# Tuning an antibody Fv against a bacterial glutaredoxin family protein

The target is a bacterial glutaredoxin family protein: MNIAIYKKTGCPWAAAVAAFLKAQDIPFEERDMTQNPDFKREVEEKSGQSKSPTLIIDGEVLPNASVEQVFEVLQKKK

The starting Fv, numbered sequentially along each of its heavy and light chains: VH: EVQLVESGGGLVQPGGSLRLSCVASGFTTDNNEGNWVRQAPGKGLEWLSYISNSGSLIYYADSVKGRFTISRDNAKNSMYLQMNSLRAEDTAVYYCVRRDYEKIGGDRDKVEVSWGQGTLVTVSS VL: DIVMTQSPLSLPVTPGEPASISCRSSQSLDVAFLTFLDWYLQKPGQSPQLLIYLGSRRVSGVPDRFSGSGSGTDFTLKISRVEAEDVGVYYCMQRFSGHTFGQGTRLEIK

A model of the two together, with the target as the first chain:
Amino acid sequence: MNIAIYKKTGCPWAAAVAAFLKAQDIPFEERDMTQNPDFKREVEEKSGQSKSPTLIIDGEVLPNASVEQVFEVLQKKK
Amino acid sequence: EVQLVESGGGLVQPGGSLRLSCVASGFTTDNNEGNWVRQAPGKGLEWLSYISNSGSLIYYADSVKGRFTISRDNAKNSMYLQMNSLRAEDTAVYYCVRRDYEKIGGDRDKVEVSWGQGTLVTVSS
Amino acid sequence: DIVMTQSPLSLPVTPGEPASISCRSSQSLDVAFLTFLDWYLQKPGQSPQLLIYLGSRRVSGVPDRFSGSGSGTDFTLKISRVEAEDVGVYYCMQRFSGHTFGQGTRLEIK
């Protein structure tokens, strides 16, 4: 399972999702768009937008993802 | 607010097929999930199907798996339920249900859950 | 599958009095301090509407006389003072694994 979190530096909603995934022992990659504008371009190319956080979970794009929605998507991928 | 309109219900013989449509309008978001729910006459609610934001994840209740197919067309703000091999027990009002997620400053909780008016499907000889 | 059991199934109430509806799940609906339990109201002749999500969060516009509580497998919807407009069928729904509704509780004015 490939999970990427596109975020702005210091975003509290991105931090909540990351903390959730860590607590569930689920590997993920963080892509800070503030520190690397290439990540902003990448998520815009993939999804037409660059909201923080944007999760990509095996190709499913979740703009403004919450822990609630991330959990539901992960449950359905089981 | 988001408004949903279902269409495509009607009378059909057992073994027949119908295609339901659901069109969303208003202040929709780019992160939403689709569902179909039915209610048989005088009965409670039964969840039938789920479709993810991009349509890459789809889930069905056992009662309809293999017979019903959910799909969506995000360019048209629409989702669909293709119903095949219909049975008398499929007679119900069918609702589309949409869960829209939205960025919320400081205080998160602006989830909007919208239901259509329902469309009646009657399966009878 | 997660089974959702509501009680009572029928709840006659005098206007102005409190009402309480119980919902029990066959397994815990909790993860990471979230409770995947929603409450819906279906008023006569209308489509269902969401009242409370994630156990206790009121949807914008829902009166504060409605409150949800509980965790794990036991959940409660309370109406502090029932009004005539509160008549209808109340459903709990779990979203922890799939989606399952309870049987519904019909609230009536007596």
């Amino acid at each position: 399972m490939n999970i990427a979190i596109y975020k702005k530096t210091g975003c509290p909603w991105a931090a909540a999702v990351a903390a959730f995934l860590k607590a569930q022992d689920i590997p993920f990659e963080e892509r800070d768009m503030t520190q690397n504008p290439d990540f902003k371009r990448e998520v815009e190319e993939k999804s037409g937008q660059s909201k923080s956080p944007t999760l990509i979970i095996d190709g499913e794009v979740l703009p403004n993802a919450s822990v609630e929605q991330v959990f539901e998507v992960l449950q359905k991928k089981k | 607010e988001v408004q949903l309109v279902e269409s495509g219900g009607g009378l059909v013989q057992p073994g027949g097929s119908l295609r339901l449509s659901c069109v969303a309008s208003g202040f929709t978001t780019d992160n939403n999930e689709g569902n179909w729910v039915r209610q048989a006459p005088g009965k409670g609610l039964e969840w039938l199907s789920y479709i993810s934001n991009s349509g890459s994840l789809i889930y069905y209740a056992d009662s309809v798996k293999g017979r019903f197919t959910i799909s969506r067309d995000n360019a048209k703000n629409s989702m669909y339920l293709q119903m095949n091999s219909l049975r008398a027990e499929d007679t119900a009002v069918y609702y589309c249900v949409r869960r829209d997620y939205e960025k919320i400053g400081g205080d998160r909780d602006k989830v909007e859950v919208s239901w259509g008016q329902g469309t009646l499907v009657t399966v009878s000889s | 599958d997660i089974v959702m059991t509501q009680s009572p199934l029928s709840l006659p109430v005098t206007p102005g009095e409190p009402a309480s509806i119980s919902c029990r799940s066959s397994q815990s609906l909790d993860v990471a301090f979230l409770t995947f339990l929603d409450w819906y109201l279906q008023k006569p002749g209308q489509s269902p509407q969401l009242l409370i999500y994630l156990g206790s969060r009121r949807v914008s516009g829902v009166p504060d006389r409605f409150s949800g509580s509980g965790s794990g497998t036991d959940f409660t919807l309370k109406i502090s003072r029932v009004e005539a407009e509160d008549v209808g069928v109340y459903y709990c729904m779990q979203r922890f694994s799939g989606h399952t509704f309870g049987q519904g509780t019909r609230l009536e004015i007596k």

Nothing here comes from experiment: all structures and binding effects are computational predictions.

## Round 1

With heavy K103E + G106D, computed binding goes down. In CDR-H3, heavy Lys103 only grazes target Asn64, whereas glutamate forms a salt bridge with target Lys51. Heavy position 106 stays at the edge of target Trp13. The new charge pair looks favorable, so these contacts do not explain the decline. The starting sequence remains the working design.

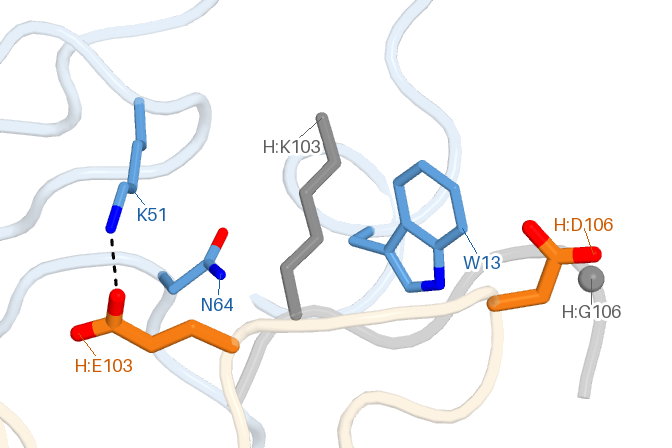
Heavy K103E + G106D near target Trp13, Lys51 and Asn64, with old side chains gray, new ones orange and target residues blue. The close-ups each come from a single predicted structure, whose polar contacts are dashed; some don't hold up in repeat predictions, and the text doesn't count them.

## Round 2

Heavy R108K + D109H is predicted to boost binding and enters the working design. Heavy Arg108 merely brushes target Trp13 and Ser66, while Lys108 makes a backbone hydrogen bond with that tryptophan. Heavy Asp109 has no stable contact, but histidine rests against target Trp13, Ala65 and Ser66 and hydrogen-bonds to the backbone of target Asn64 and Ala65.

A ring that can both pack and hydrogen-bond plausibly suits this mix of aromatic surface and exposed backbone, though neither mutation is tested alone. Nearby, heavy Lys103 now engages target Trp13 and the backbone of target Ser52.

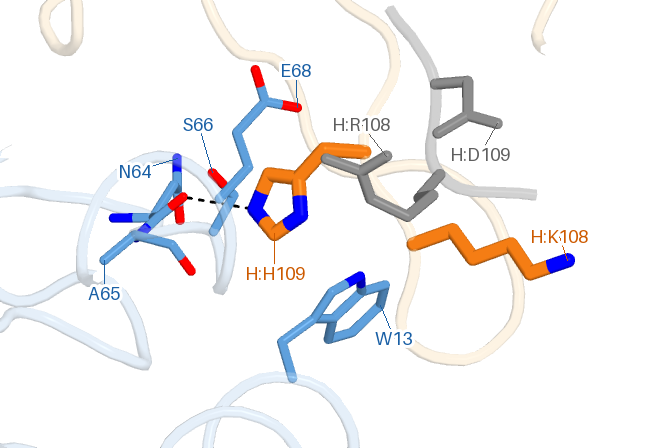
Heavy R108K + D109H with target Trp13, Asn64, Ala65, Ser66 and Glu68.

## Round 3

Predicted binding is weaker with heavy S54T + Y101T. In CDR-H2, heavy Thr54 still holds target Glu60 but trades serine's hydrogen bond to the backbone of target Val61 for packing. Heavy Tyr101 lies across target Glu68 and Gln69, and the shorter threonine reaches only the latter. Heavy Ser52 and Ser56 also lose contacts with target Glu60, so either site could be responsible.

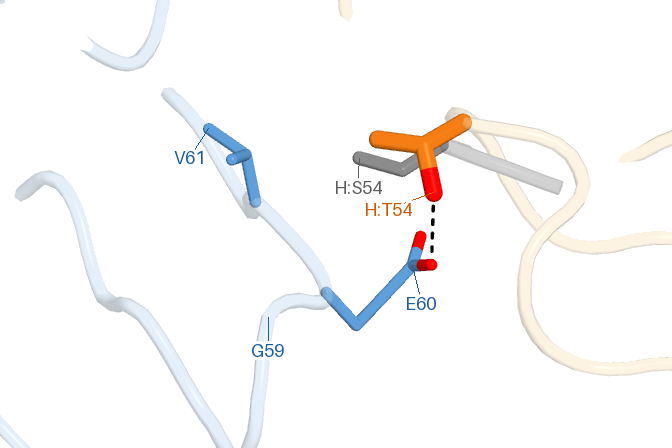
Heavy S54T beside target Gly59, Glu60 and Val61.

## Round 4

Heavy D30T + light R95N sends computed binding sharply down. Heavy Asp30 in CDR-H1 pairs with target Lys51 and leans on target Pro63; threonine keeps only a faint touch on the proline. Light Arg95 in CDR-L3 forms salt bridges with target Glu68 and Glu72, which asparagine replaces with a hydrogen bond to the latter. Removing complementary charges at both sites probably accounts for the drop.

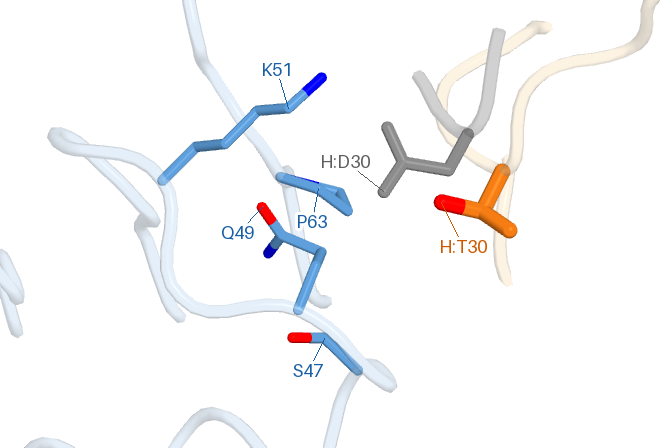
Heavy D30T with target Ser47, Gln49, Lys51 and Pro63.

## Round 5

The predicted effect of heavy E33Y + I104F is negative. Heavy Glu33 sits close to the equally negative target Glu72, and tyrosine removes that pairing while contacting target Val73. However, heavy Phe104 loses the backbone hydrogen bond that isoleucine makes with target Trp13, and heavy Asp30 lets go of target Lys51 and Pro63. These losses may outweigh the relief of repulsion.

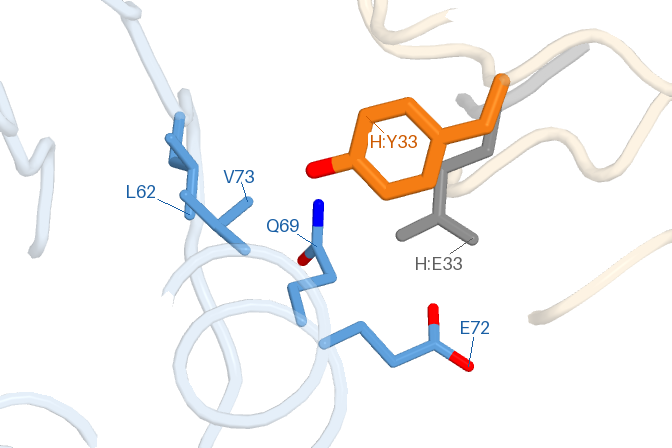
Heavy E33Y among target Leu62, Gln69, Glu72 and Val73.

## Round 6

Heavy S56Y + light H99W leaves computed binding about unchanged and is not kept. Heavy Tyr56 retains the backbone hydrogen bond with target Glu60, exchanging serine's other hydrogen bond for packing against target Gly59 and Glu60. Light Trp99 hydrogen-bonds to target Glu72, as histidine does. The larger rings seem to offer an even trade.

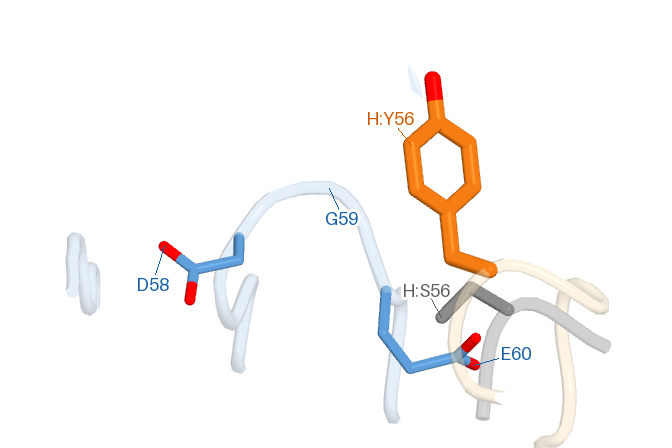
Heavy S56Y beside target Asp58, Gly59 and Glu60.

## Round 7

Heavy S56N + G106L is inferior by the score. Asparagine, although polar, loses the hydrogen bonds of heavy Ser56 to target Glu60. Heavy Leu106 settles against target Pro12, which glycine only skims, but heavy Asp30 and Asn31 stop packing against target Pro63. The added hydrophobic contact apparently cannot repay the losses.

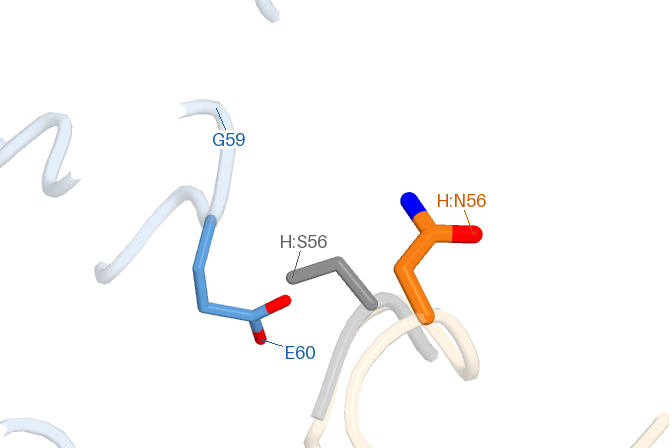
Heavy S56N beside target Gly59 and Glu60.

## Round 8

Heavy E33W + G106D is predicted to diminish binding. Heavy Trp33 replaces the like-charge pairing with a broad contact over target Gln69, Glu72 and Val73. Heavy Asp106, however, loses even glycine's faint contact with target Pro12 and Trp13, and heavy Asp30 and Asn31 disengage from target Pro63. The pair alone cannot show which mutation costs more.

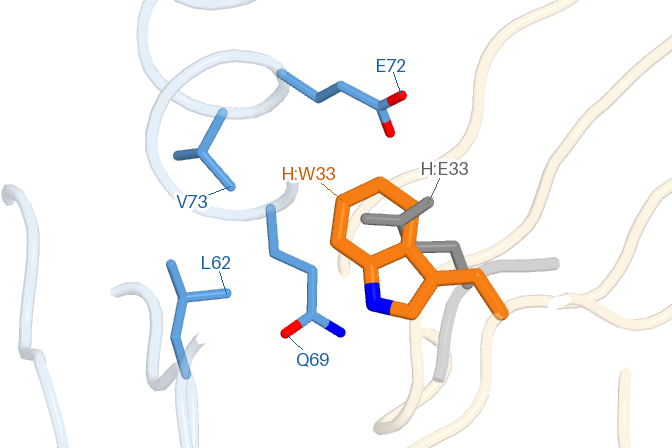
Heavy E33W among target Leu62, Gln69, Glu72 and Val73.

## Round 9

With heavy E33W + D107A, computed binding goes up, and both mutations join the working design. Tryptophan again removes the acid facing target Glu72, covering that residue and target Val73. Heavy Ala107 keeps aspartate's contact with target Pro12, though not with target Ala16, and may suit this nonpolar patch because it is uncharged.

Round 8 has the same tryptophan, so the difference lies in its partner: heavy G106D hurts, heavy D107A helps, or both.

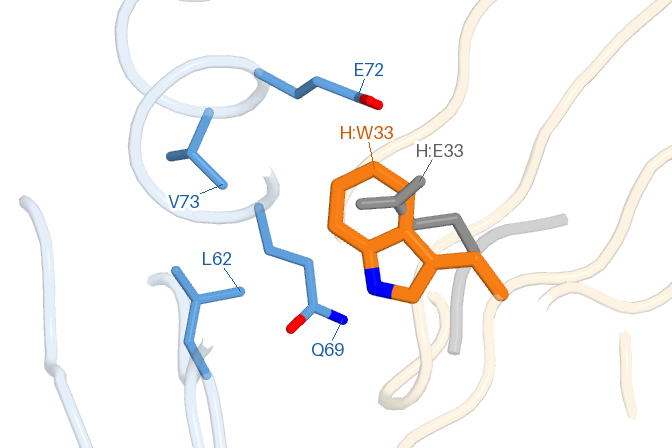
Heavy E33W with target Leu62, Gln69, Glu72 and Val73.

## Round 10

The predicted effect of heavy W33S + light R95H is roughly neutral, so the working design stays. Heavy Ser33 loses tryptophan's packing against target Glu72 and Val73. Light His95 touches target Glu68 but lacks arginine's salt bridges. The contacts do not explain this tolerance; perhaps lacking a negative charge at heavy position 33 matters more than having a ring.

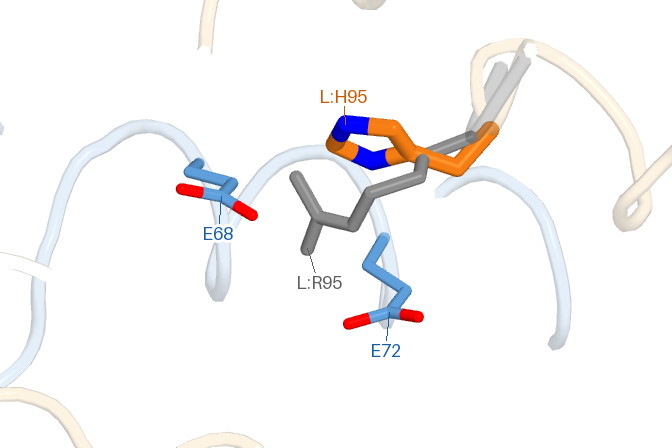
Light R95H near target Glu68 and Glu72.

## Round 11

Heavy R99W + I104W makes predicted binding weaker. Heavy Arg99 forms a salt bridge with target Glu68, whereas tryptophan finds no lasting partner. Heavy Trp104 loses the backbone hydrogen bond to target Trp13, as phenylalanine does in round 5, suggesting that large rings disturb this part of CDR-H3.

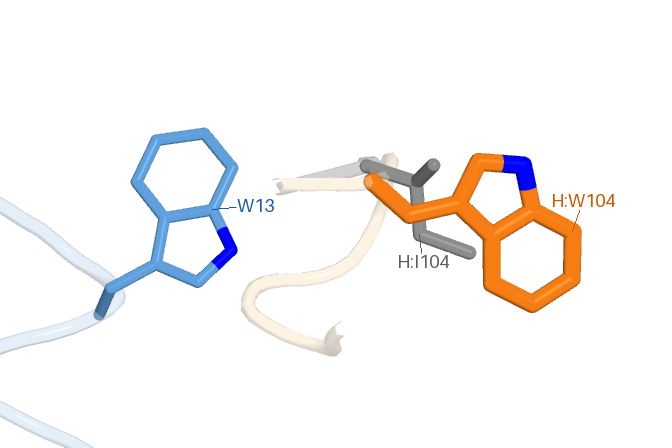
Heavy I104W beside target Trp13.

## Round 12

Heavy N31D + light F96Y is far inferior by the score. In the working design, heavy Asn31 hydrogen-bonds to target Gln69 and the backbone of target Pro63 and Asn64, while light Phe96 lies against target Phe71. The variant cannot be placed reliably, so its contacts are unknown. Aspartate lacks asparagine's donor group, one possible cause, but the added tyrosine hydroxyl could also interfere.

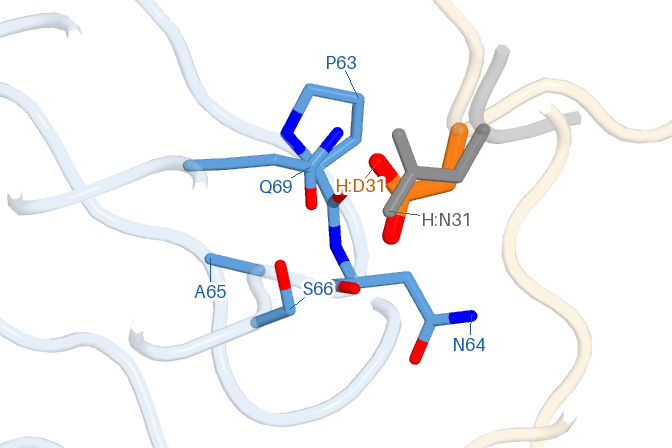
Heavy N31D, overlaid on the earlier design's pose, with target Pro63, Asn64, Ala65, Ser66 and Gln69.

## Round 13

Computed binding goes steeply down with heavy Y101H + A107F. Heavy His101 preserves tyrosine's packing against target Ser66, Glu68 and Gln69 and adds a hydrogen bond to the serine. Heavy Phe107 reaches target Ala16 as well as Pro12. Yet heavy Asn31 and His109 lose hydrogen bonds to the backbone of target Pro63 and Ala65, respectively. The loops may be displaced, though the contacts only partly explain so large a fall.

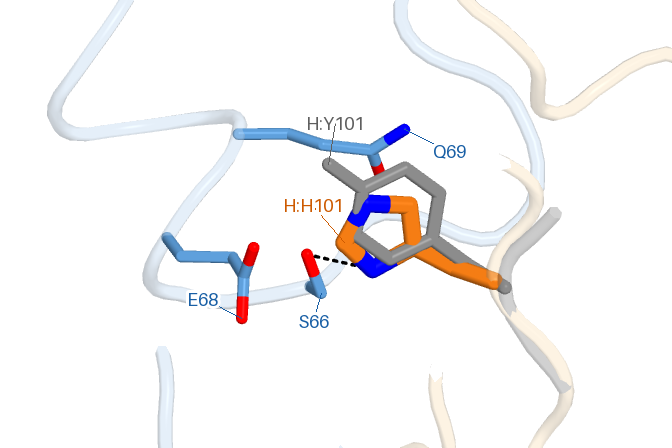
Heavy Y101H with target Ser66, Glu68 and Gln69.

## Round 14

Heavy W33K + light F36Y has a strongly negative predicted effect. Beforehand, heavy Trp33 covers target Glu72 and Val73, and light Phe36 in CDR-L1 meets target Glu68 and Phe71. Lysine might seem a natural partner for the acids, but no dependable binding geometry emerges. Burying a charge or a hydroxyl may be costly here.

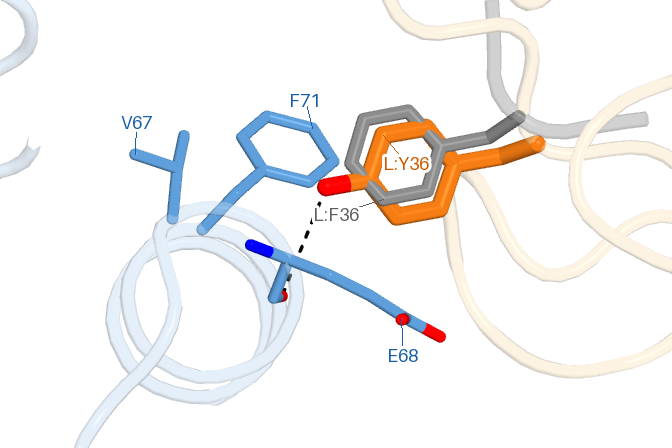
Light F36Y near target Val67, Glu68 and Phe71.

## Round 15

Predicted binding is stronger with heavy N53I + I104T, and both are carried forward. Heavy Asn53 hardly reaches target Pro63, whereas isoleucine fits against its nonpolar ring. Heavy Thr104, beta-branched like isoleucine, preserves the backbone hydrogen bond to target Trp13. Heavy Lys103 loses a hydrogen bond to target Asn64. The new proline contact is a plausible source of the gain, but it is not isolated.

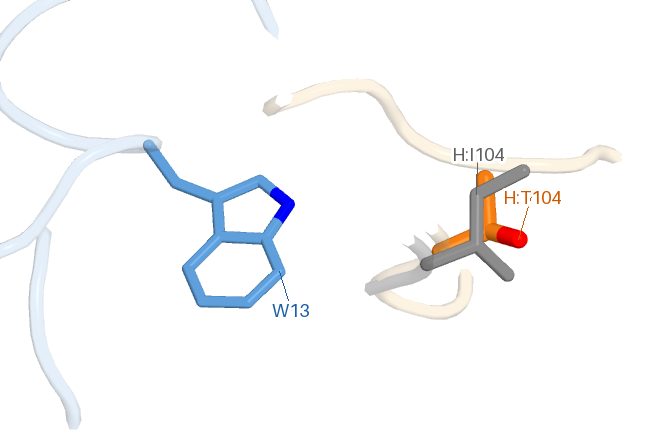
Heavy I104T beside target Trp13.

## Round 16

Heavy K103E + light A32V is predicted to diminish binding greatly. Heavy Lys103 lies along target Trp13 and Asn64 and hydrogen-bonds to the backbone of target Ser52; light Ala32 touches target Phe20. The variant's placement is too uncertain to assign contacts. The same charge reversal accompanies a loss in round 1, which casts suspicion on it, although valine could also crowd the phenylalanine.

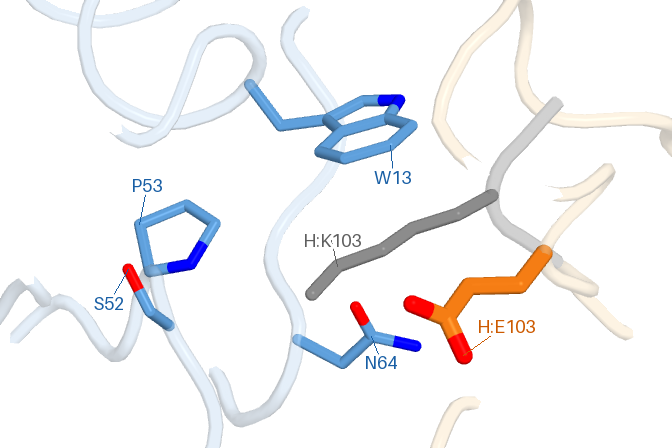
Heavy K103E, overlaid on the earlier design's pose, with target Trp13, Ser52, Pro53 and Asn64.

## What the predictions favor

The best design comes from round 15 and is far superior to the start by the score, with a confidently modelled interface. It carries heavy E33W + N53I + I104T + D107A + R108K + D109H and an unchanged light chain.

Its sequence is: VH: EVQLVESGGGLVQPGGSLRLSCVASGFTTDNNWGNWVRQAPGKGLEWLSYISISGSLIYYADSVKGRFTISRDNAKNSMYLQMNSLRAEDTAVYYCVRRDYEKTGGAKHKVEVSWGQGTLVTVSS VL: DIVMTQSPLSLPVTPGEPASISCRSSQSLDVAFLTFLDWYLQKPGQSPQLLIYLGSRRVSGVPDRFSGSGSGTDFTLKISRVEAEDVGVYYCMQRFSGHTFGQGTRLEIK

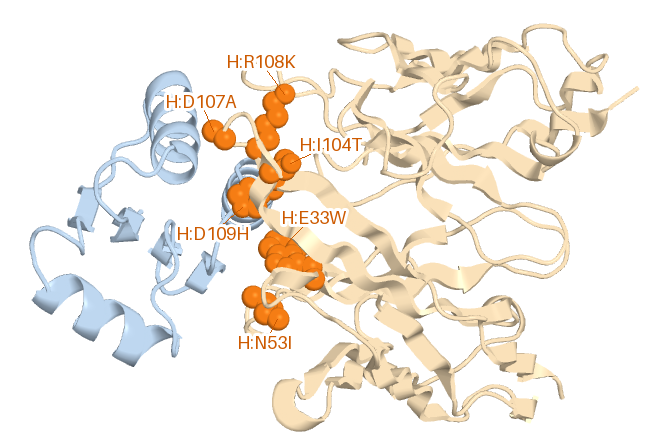
The whole final complex, with the target pale blue, the binder pale orange and side chains that differ from the start as orange spheres.

Because the mutations come in pairs, preferences at single positions are inferences. Around target Pro12, Trp13 and Asn64 to Ser66, the predictions favor a CDR-H3 that combines packing with backbone hydrogen bonds. That means heavy His109, lysines at heavy 103 and 108, a beta-branched residue at heavy 104, and small heavy Gly106 and Ala107.

Along target Glu60 to Pro63, they favor small hydroxyl groups at heavy 52, 54 and 56, although tyrosine is tolerated at the last. Nonpolar heavy Ile53 and the amide of heavy Asn31 complete this patch, with heavy Asp30 facing target Lys51.

On the target helix bearing Glu68, Phe71 and Glu72, the favored design uses aromatic heavy Trp33 and Tyr101 and light Phe36 and Phe96, with light Arg95 supplying positive charge. Heavy Ser33 with light His95 does about as well.

The predictions argue against acids at heavy 31, 33, 103 and 106, large rings at heavy 99, 104 and 107, and any new contact gained at the expense of hydrogen bonds to the target's backbone.